The starting design is a 118-residue nanobody whose CDR loops rest on the strands and nearby loops of a DUF5348 domain-containing protein from Paenibacillus. All structures and outcomes here are model predictions, not laboratory measurements.

Target: MLTMGNSMSYDAGLDRWIVDLGDGSDYPLHCGDSISIFITNTFIRFRIEYDREWHICIGNVKFNLRKQARYTVRM

Starting nanobody: QVQLQESGGGLVQAGGSLRLSCAASGTIISKRTMGWYRQAPGKERELVAGIYSNGYTDYADSVKSRFTISRDNAKNTVYLQMNSLKPEDTAVYYCAARVPGLPNTYYWGQGTQVTVSS

Here is the predicted structure of the unmutated complex.
């Protein structure tokens, strides 16, 4: 349970992806941050970027996050 | 429970300055994302400025370089320094505290009116 990671969600009012930390505090992601996201059965390391909207990257390949989804992440 | 009390609004001429305060109780502001939002008549409430638990800040494009959000953790108070005010800044300004773990969920203050005359 403690090893699964933290919850990450999109806050529309702030236009920002936020990682909710276990102590009630939060961490706002910034353009250029790296974050591991749980995909199917493993964590994959992405870089998050902002260019008119948020996207995640591996190398030059860009992916979109679903704003209505909650992701399990590791910082 | 969590209560947010805004103060410092009023009438000011264009080019003037105001400082808004948001005194919080029932929560520790240094552990929360706090923000200022505003709502003009006939418009939706919009973000003005936010300050995160780690001290990072966000600003709406329309207020960048003119407004500064800050906090005094000892007084459990968040501030909005508004400089170079324009008539377009006229609105009710609300203090908000993000509820951790619940997306798009905030505690809100009662609001304070800011009116900028030309």
């Amino acid at each position: 349970m403690l090893t699964m990671g933290n919850s990450m969600s999109y806050d529309a009012g702030l236009d920002r992806w936020i990682v909710d930390l276990g102590d009630g505090s939060d961490y706002p992601l910034h353009c250029g941050d790296s974050i591991s996201i749980f995909i199917t059965n493993t964590f994959i390391r992405f870089r998050i970027e902002y260019d008119r909207e948020w996207h995640i990257c591996i190398g030059n390949v860009k992916f979109n996050l679903r704003k209505q989804a909650r992701y399990t992440v590791r910082m | 429970q969590v209560q947010l009390q805004e103060s410092g609004g009023g009438l000011v001429q264009a080019g003037g300055s105001l400082r808004l305060s948001c005194a919080a109780s029932g929560t520790i502001i240094s552990k929360r994302t706090m923000g200022w939002y505003r709502q003009a008549p006939g418009k939706e409430r919009e973000l003005v400025a936010g300050i995160y638990s780690n001290g990072y800040t966000d600003y709406a494009d329309s207020v960048k370089s003119r407004f500064t959000i800050s906090r005094d953790n000892a007084k459990n108070t968040v501030y909005l320094q508004m400089n170079s005010l324009k008539p377009e800044d006229t609105a009710v300004y609300y203090c908000a505290a993000r509820v951790p773990g619940l997306p798009n969920t905030y505690y809100w203050g009662q609001g304070t009116q800011v009116t900028v005359s030309s």

Numbering is sequential along each chain, and residues belong to the nanobody unless marked as the target's. In CDR3, R98 forms salt bridges with target D11, D20 and D26, and Y106 hydrogen-bonds to target D11. T33 in CDR1 and S53 in CDR2 hydrogen-bond to target D26. Elsewhere in CDR2, Y52 lies against target L14, R16 and P28, Y56 meets target H30, and D58 pairs with target R16.

The first variant, P100S with P103G in CDR3, scores about level with the start. Serine adds a hydrogen bond to target D20, but glycine only grazes target S9, where proline packed. Gains and losses may cancel, and the start remains the parent sequence.

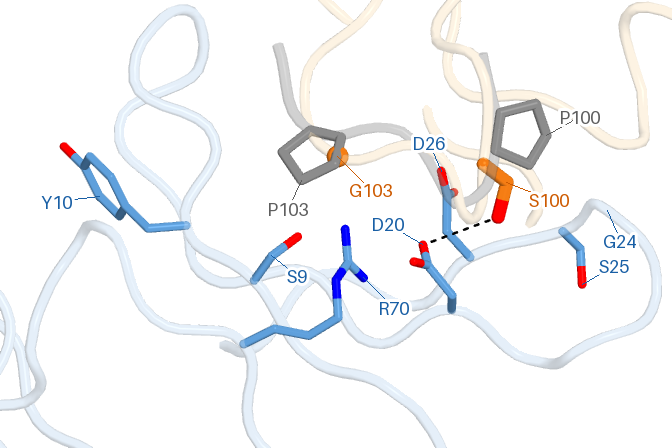
P100S and P103G near target S9, D20 and G24, with old side chains gray, new ones orange and target residues blue. Dashes in these pictures mark polar contacts in a single prediction; the text follows the consensus of the predictions, so the two can differ.

With D58E and P100D, the modelled interface deteriorates. No reliable pose emerges, so any explanation is inference: glutamate may be too long for the salt bridge to target R16, or D100 may be repelled by target D20 and D26.

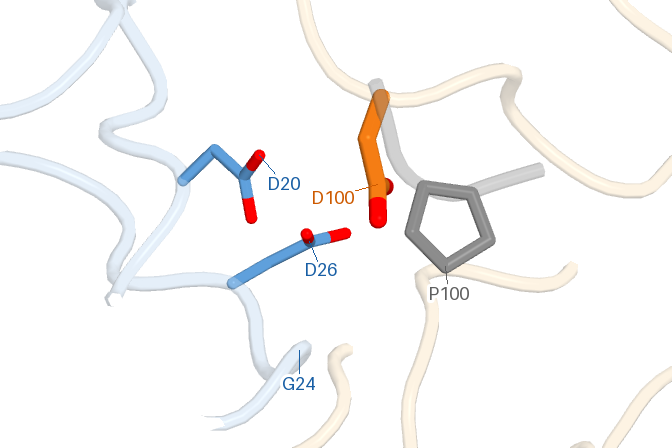
P100D beside target D20, G24 and D26.

P100I alone is predicted to bind more tightly. Proline rested on target G24, whereas isoleucine lies against target D20 and D26, and N104 gains a hydrogen bond to the backbone of target Y10. The branched side chain probably covers this acidic patch without adding a repelling charge. This becomes the parent sequence.

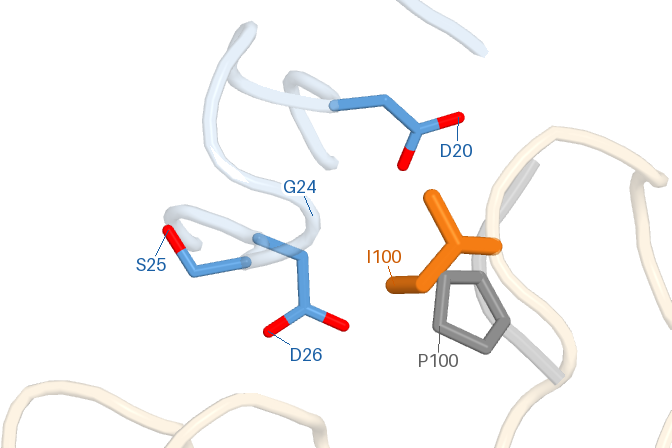
P100I with target D20, G24, S25 and D26.

Y56I with Y106T is far inferior by the score. The model cannot place it with confidence. Both substitutions remove an aromatic ring, one from target H30 and one from target D11, and this variant cannot separate their effects.

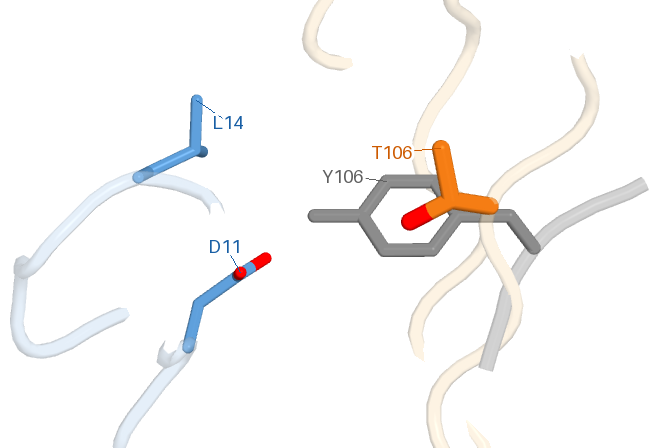
Y106T near target D11 and L14.

K31P, in CDR1, is predicted to bind much more weakly. K31 made a backbone-to-backbone hydrogen bond with target D26. Proline lacks an amide hydrogen and restricts the loop's shape, either of which could matter, though there is no dependable pose to check.

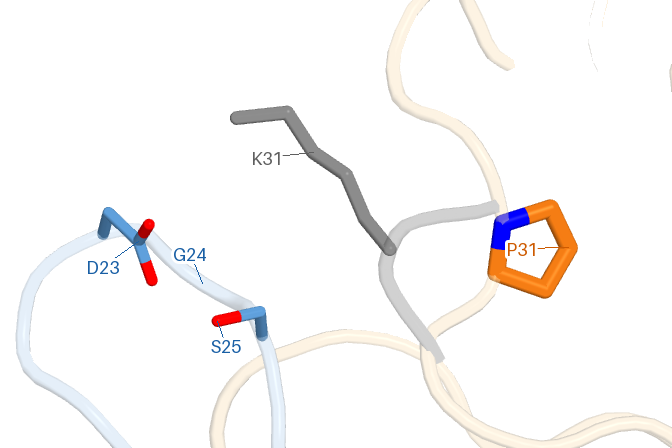
K31P laid onto the earlier design's pose, near target D23, G24 and S25.

When I100S is combined with Y106T, the modelled interface deteriorates. Serine hydrogen-bonds to target D20 and D26, but T106 has no lasting contact where tyrosine reached target D11. The backbone bond from G101 to target D20 also goes, and the new polar contacts apparently do not compensate.

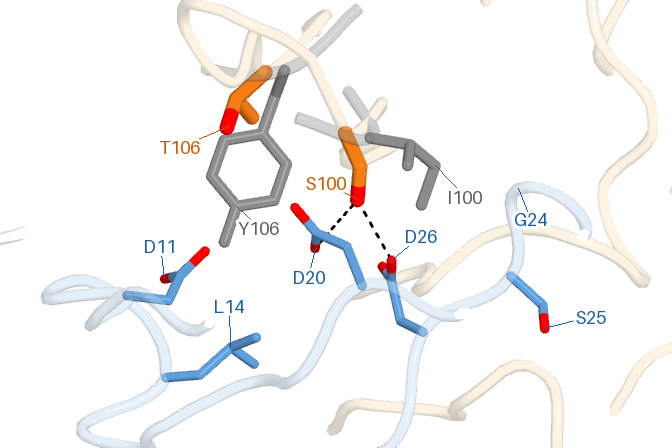
I100S and Y106T with target D11, D20 and D26.

For Y52K with Y56R, the score falls sharply. The pose is uncertain, but these tyrosines covered target L14, R16, P28 and H30. Flexible, positive side chains probably replace that flat packing poorly, and K52 would put like charge beside target R16.

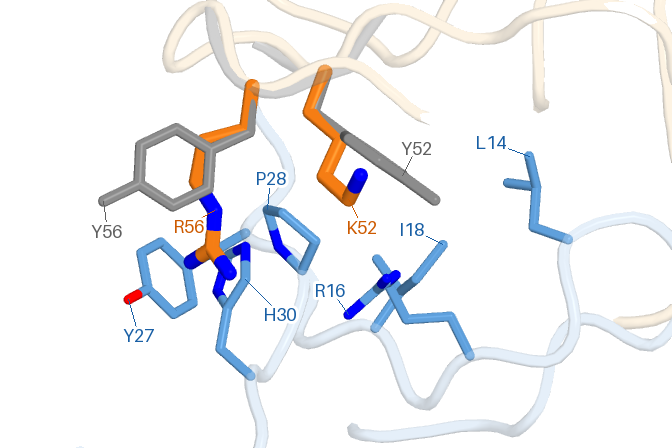
Y52K and Y56R laid onto the earlier design's pose, by target L14, R16, P28 and H30.

Y106T by itself is predicted to bind far more weakly. No trustworthy pose remains. Threonine keeps a hydroxyl but is presumably too short to reach target D11. This substitution could account for the setback seen with Y56I, while I100S seems to have softened its cost.

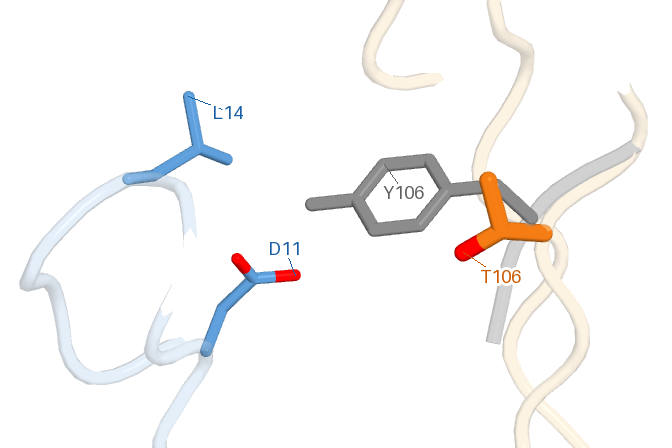
Y106T laid onto the earlier design's pose, next to target D11 and L14.

With G50A in CDR2 and G101N in CDR3, the modelled interface improves. Asparagine keeps glycine's backbone hydrogen bonds to target D20 and R70 and adds packing against that aspartate. A50, like glycine, only brushes target L14. Neither can be credited alone, and both enter the parent sequence.

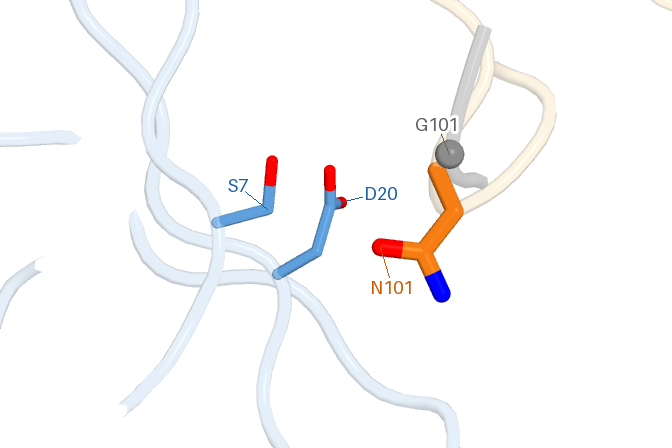
G101N beside target S7 and D20.

N101L with P103D proves far inferior by the score. D103 gains a salt bridge to target R70, but L101 loses the backbone bonds to target D20 and R70, and K31 releases target D26. The new charge pair seems a poor trade for that anchoring.

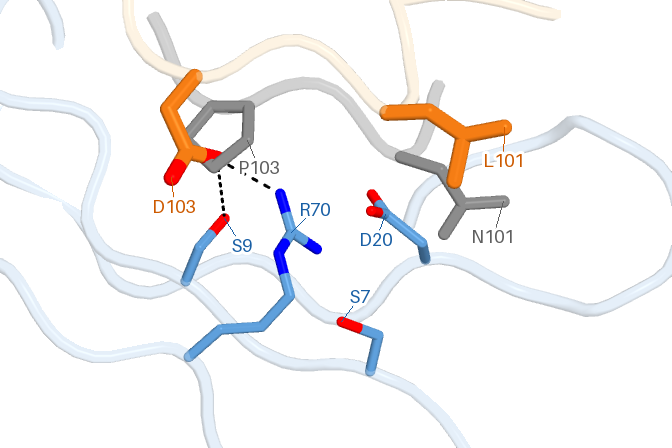
N101L and P103D with target S7, S9, D20 and R70.

R32F and T33Q together make the modelled interface deteriorate badly. R32 only skimmed target D26, while T33 bonded to it through both backbone and side chain. The longer glutamine may not fit there, but without a credible pose the phenylalanine cannot be excluded.

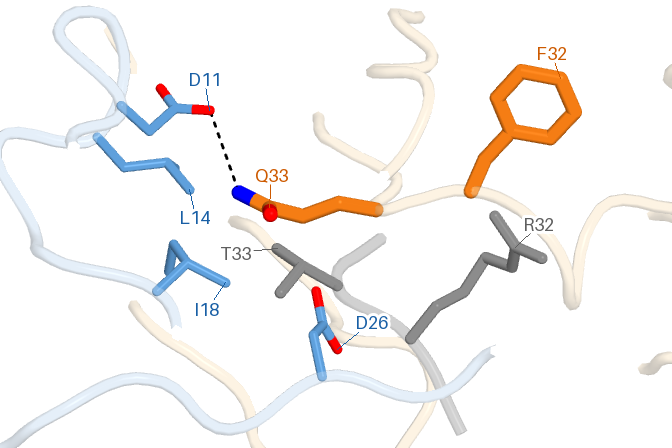
R32F and T33Q near target D11, L14, I18 and D26.

The combination of R32K, N54D, N101G and P103L is superior by the score. N54 touched target P28; D54 also lies against target Y27 and hydrogen-bonds to target H30, a good partner for a carboxylate. That is a plausible source of the gain, though it is not isolated. K32 and L103 make only glancing contacts, and G101 keeps the backbone bonds, so these do not need asparagine. All four are carried forward.

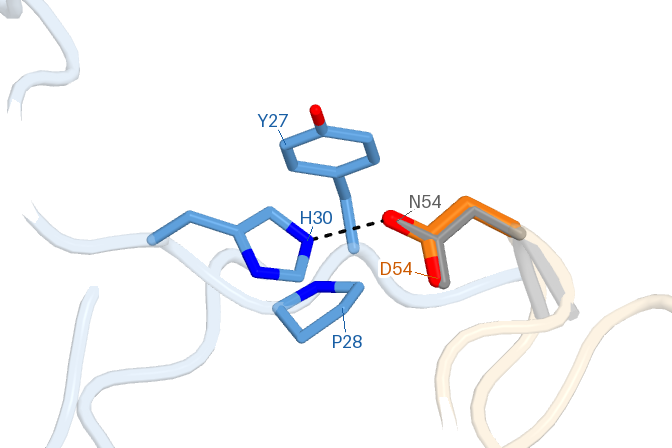
N54D with target Y27, P28 and H30.

K32R, D54K, I100S and L103G together are predicted to bind much more weakly. K54 gives up target Y27, P28 and H30, and Y52 loses its hydrogen bond to target R16. S100 again bonds to target D20 and D26, while R32 and G103 hardly engage. The charge reversal at 54 is a reasonable suspect, but unproven.

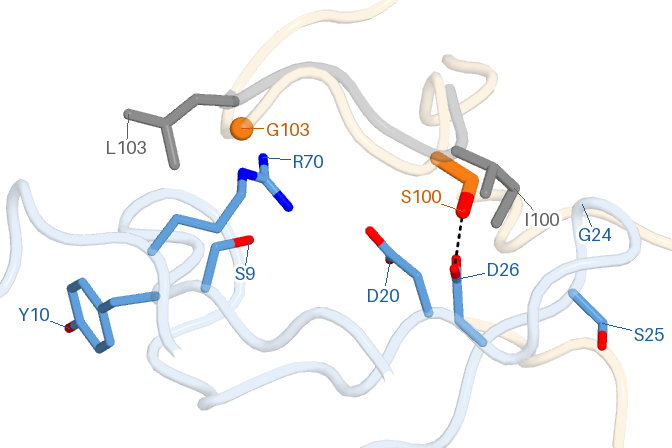
I100S and L103G near target S9, D20, D26 and R70.

With D58A, R98F, G101L and Y106R, the score drops steeply. The model finds no convincing placement. The substitutions remove the side chains that paired with target R16 and the aspartate cluster, along with the tyrosine at target D11, so the blame cannot be divided.

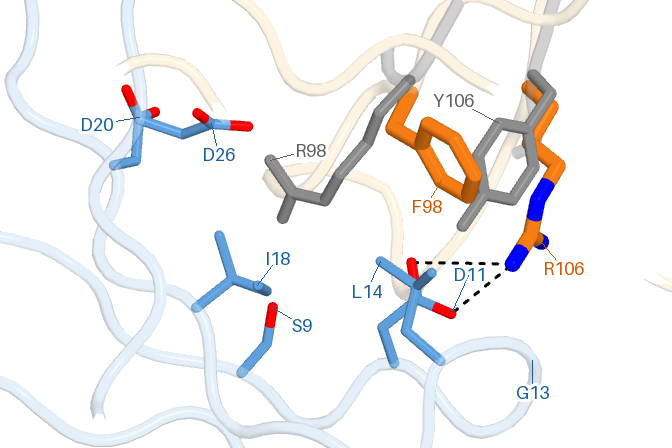
R98F and Y106R by target D11, I18, D20 and D26.

S53T with I100P is predicted to bind more tightly. Threonine keeps serine's hydrogen bond to the backbone of target D26 and adds packing there, plausibly through its methyl group. Proline touches the target more lightly than isoleucine did, and the backbone bonds from K31 and T33 to target D26 disappear, so contacts only partly explain the gain. The pair joins the parent sequence.

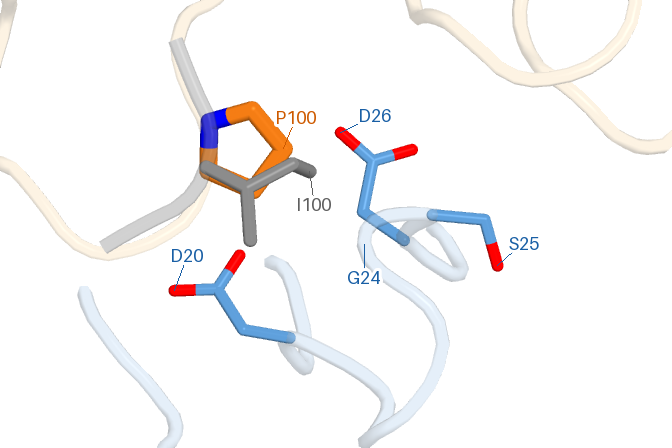
I100P with target D20, G24, S25 and D26.

T53Y with L102P comes out far inferior by the score. Tyrosine lies on target L21 and S25 in place of the bond to target D26. P102 sits more firmly on target R70 than leucine did, but G101 loses its backbone bonds and R98 its salt bridge to target D20. Either the bulky ring or the stiffened loop could be displacing CDR3.

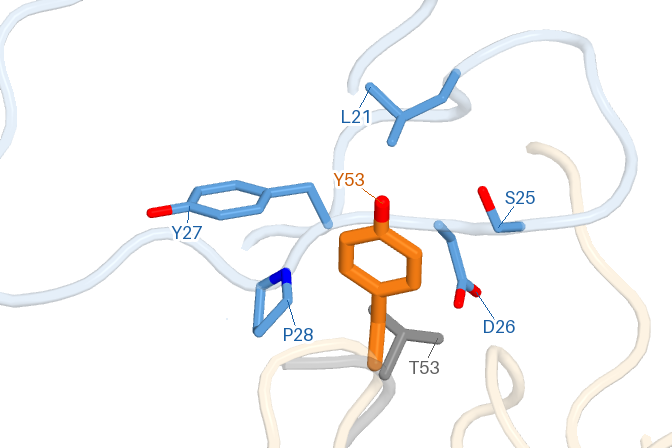
T53Y among target L21, S25, D26, Y27 and P28.

The best design overall is the one reached with S53T and I100P. It scores far above the start, has a confidently predicted interface, and carries the net substitutions R32K, G50A, S53T, N54D and P103L.

Final nanobody: QVQLQESGGGLVQAGGSLRLSCAASGTIISKKTMGWYRQAPGKERELVAAIYTDGYTDYADSVKSRFTISRDNAKNTVYLQMNSLKPEDTAVYYCAARVPGLLNTYYWGQGTQVTVSS

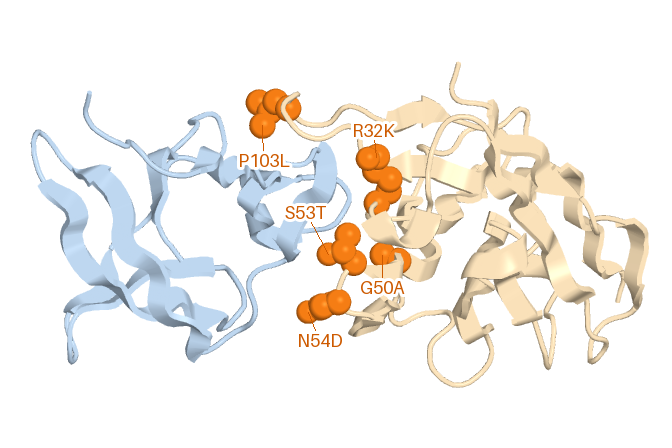
The final complex, with the target pale blue, the nanobody pale orange and side chains that differ from the start as orange spheres.

For this target, the predictions favor arginine at 98 facing target D11, D20 and D26, with tyrosine at 106 reaching target D11. Of these, only 106 was tested alone. They favor small hydroxyl side chains at 33 and 53 for target D26, and glycine or asparagine at 101, whose backbone binds target D20 and R70. Isoleucine or proline suits position 100, depending on the other substitutions. In CDR2, the preferred set is tyrosines at 52 and 56 over target L14, P28 and H30, aspartate at 54 for target H30, and aspartate at 58 for target R16.

The clearest things to avoid are proline at 31 and threonine at 106. Evidence from combined substitutions also argues against positive charge at 52, 54 or 56, aspartate at 100, leucine at 101, proline at 102, and larger side chains at 33 or 53.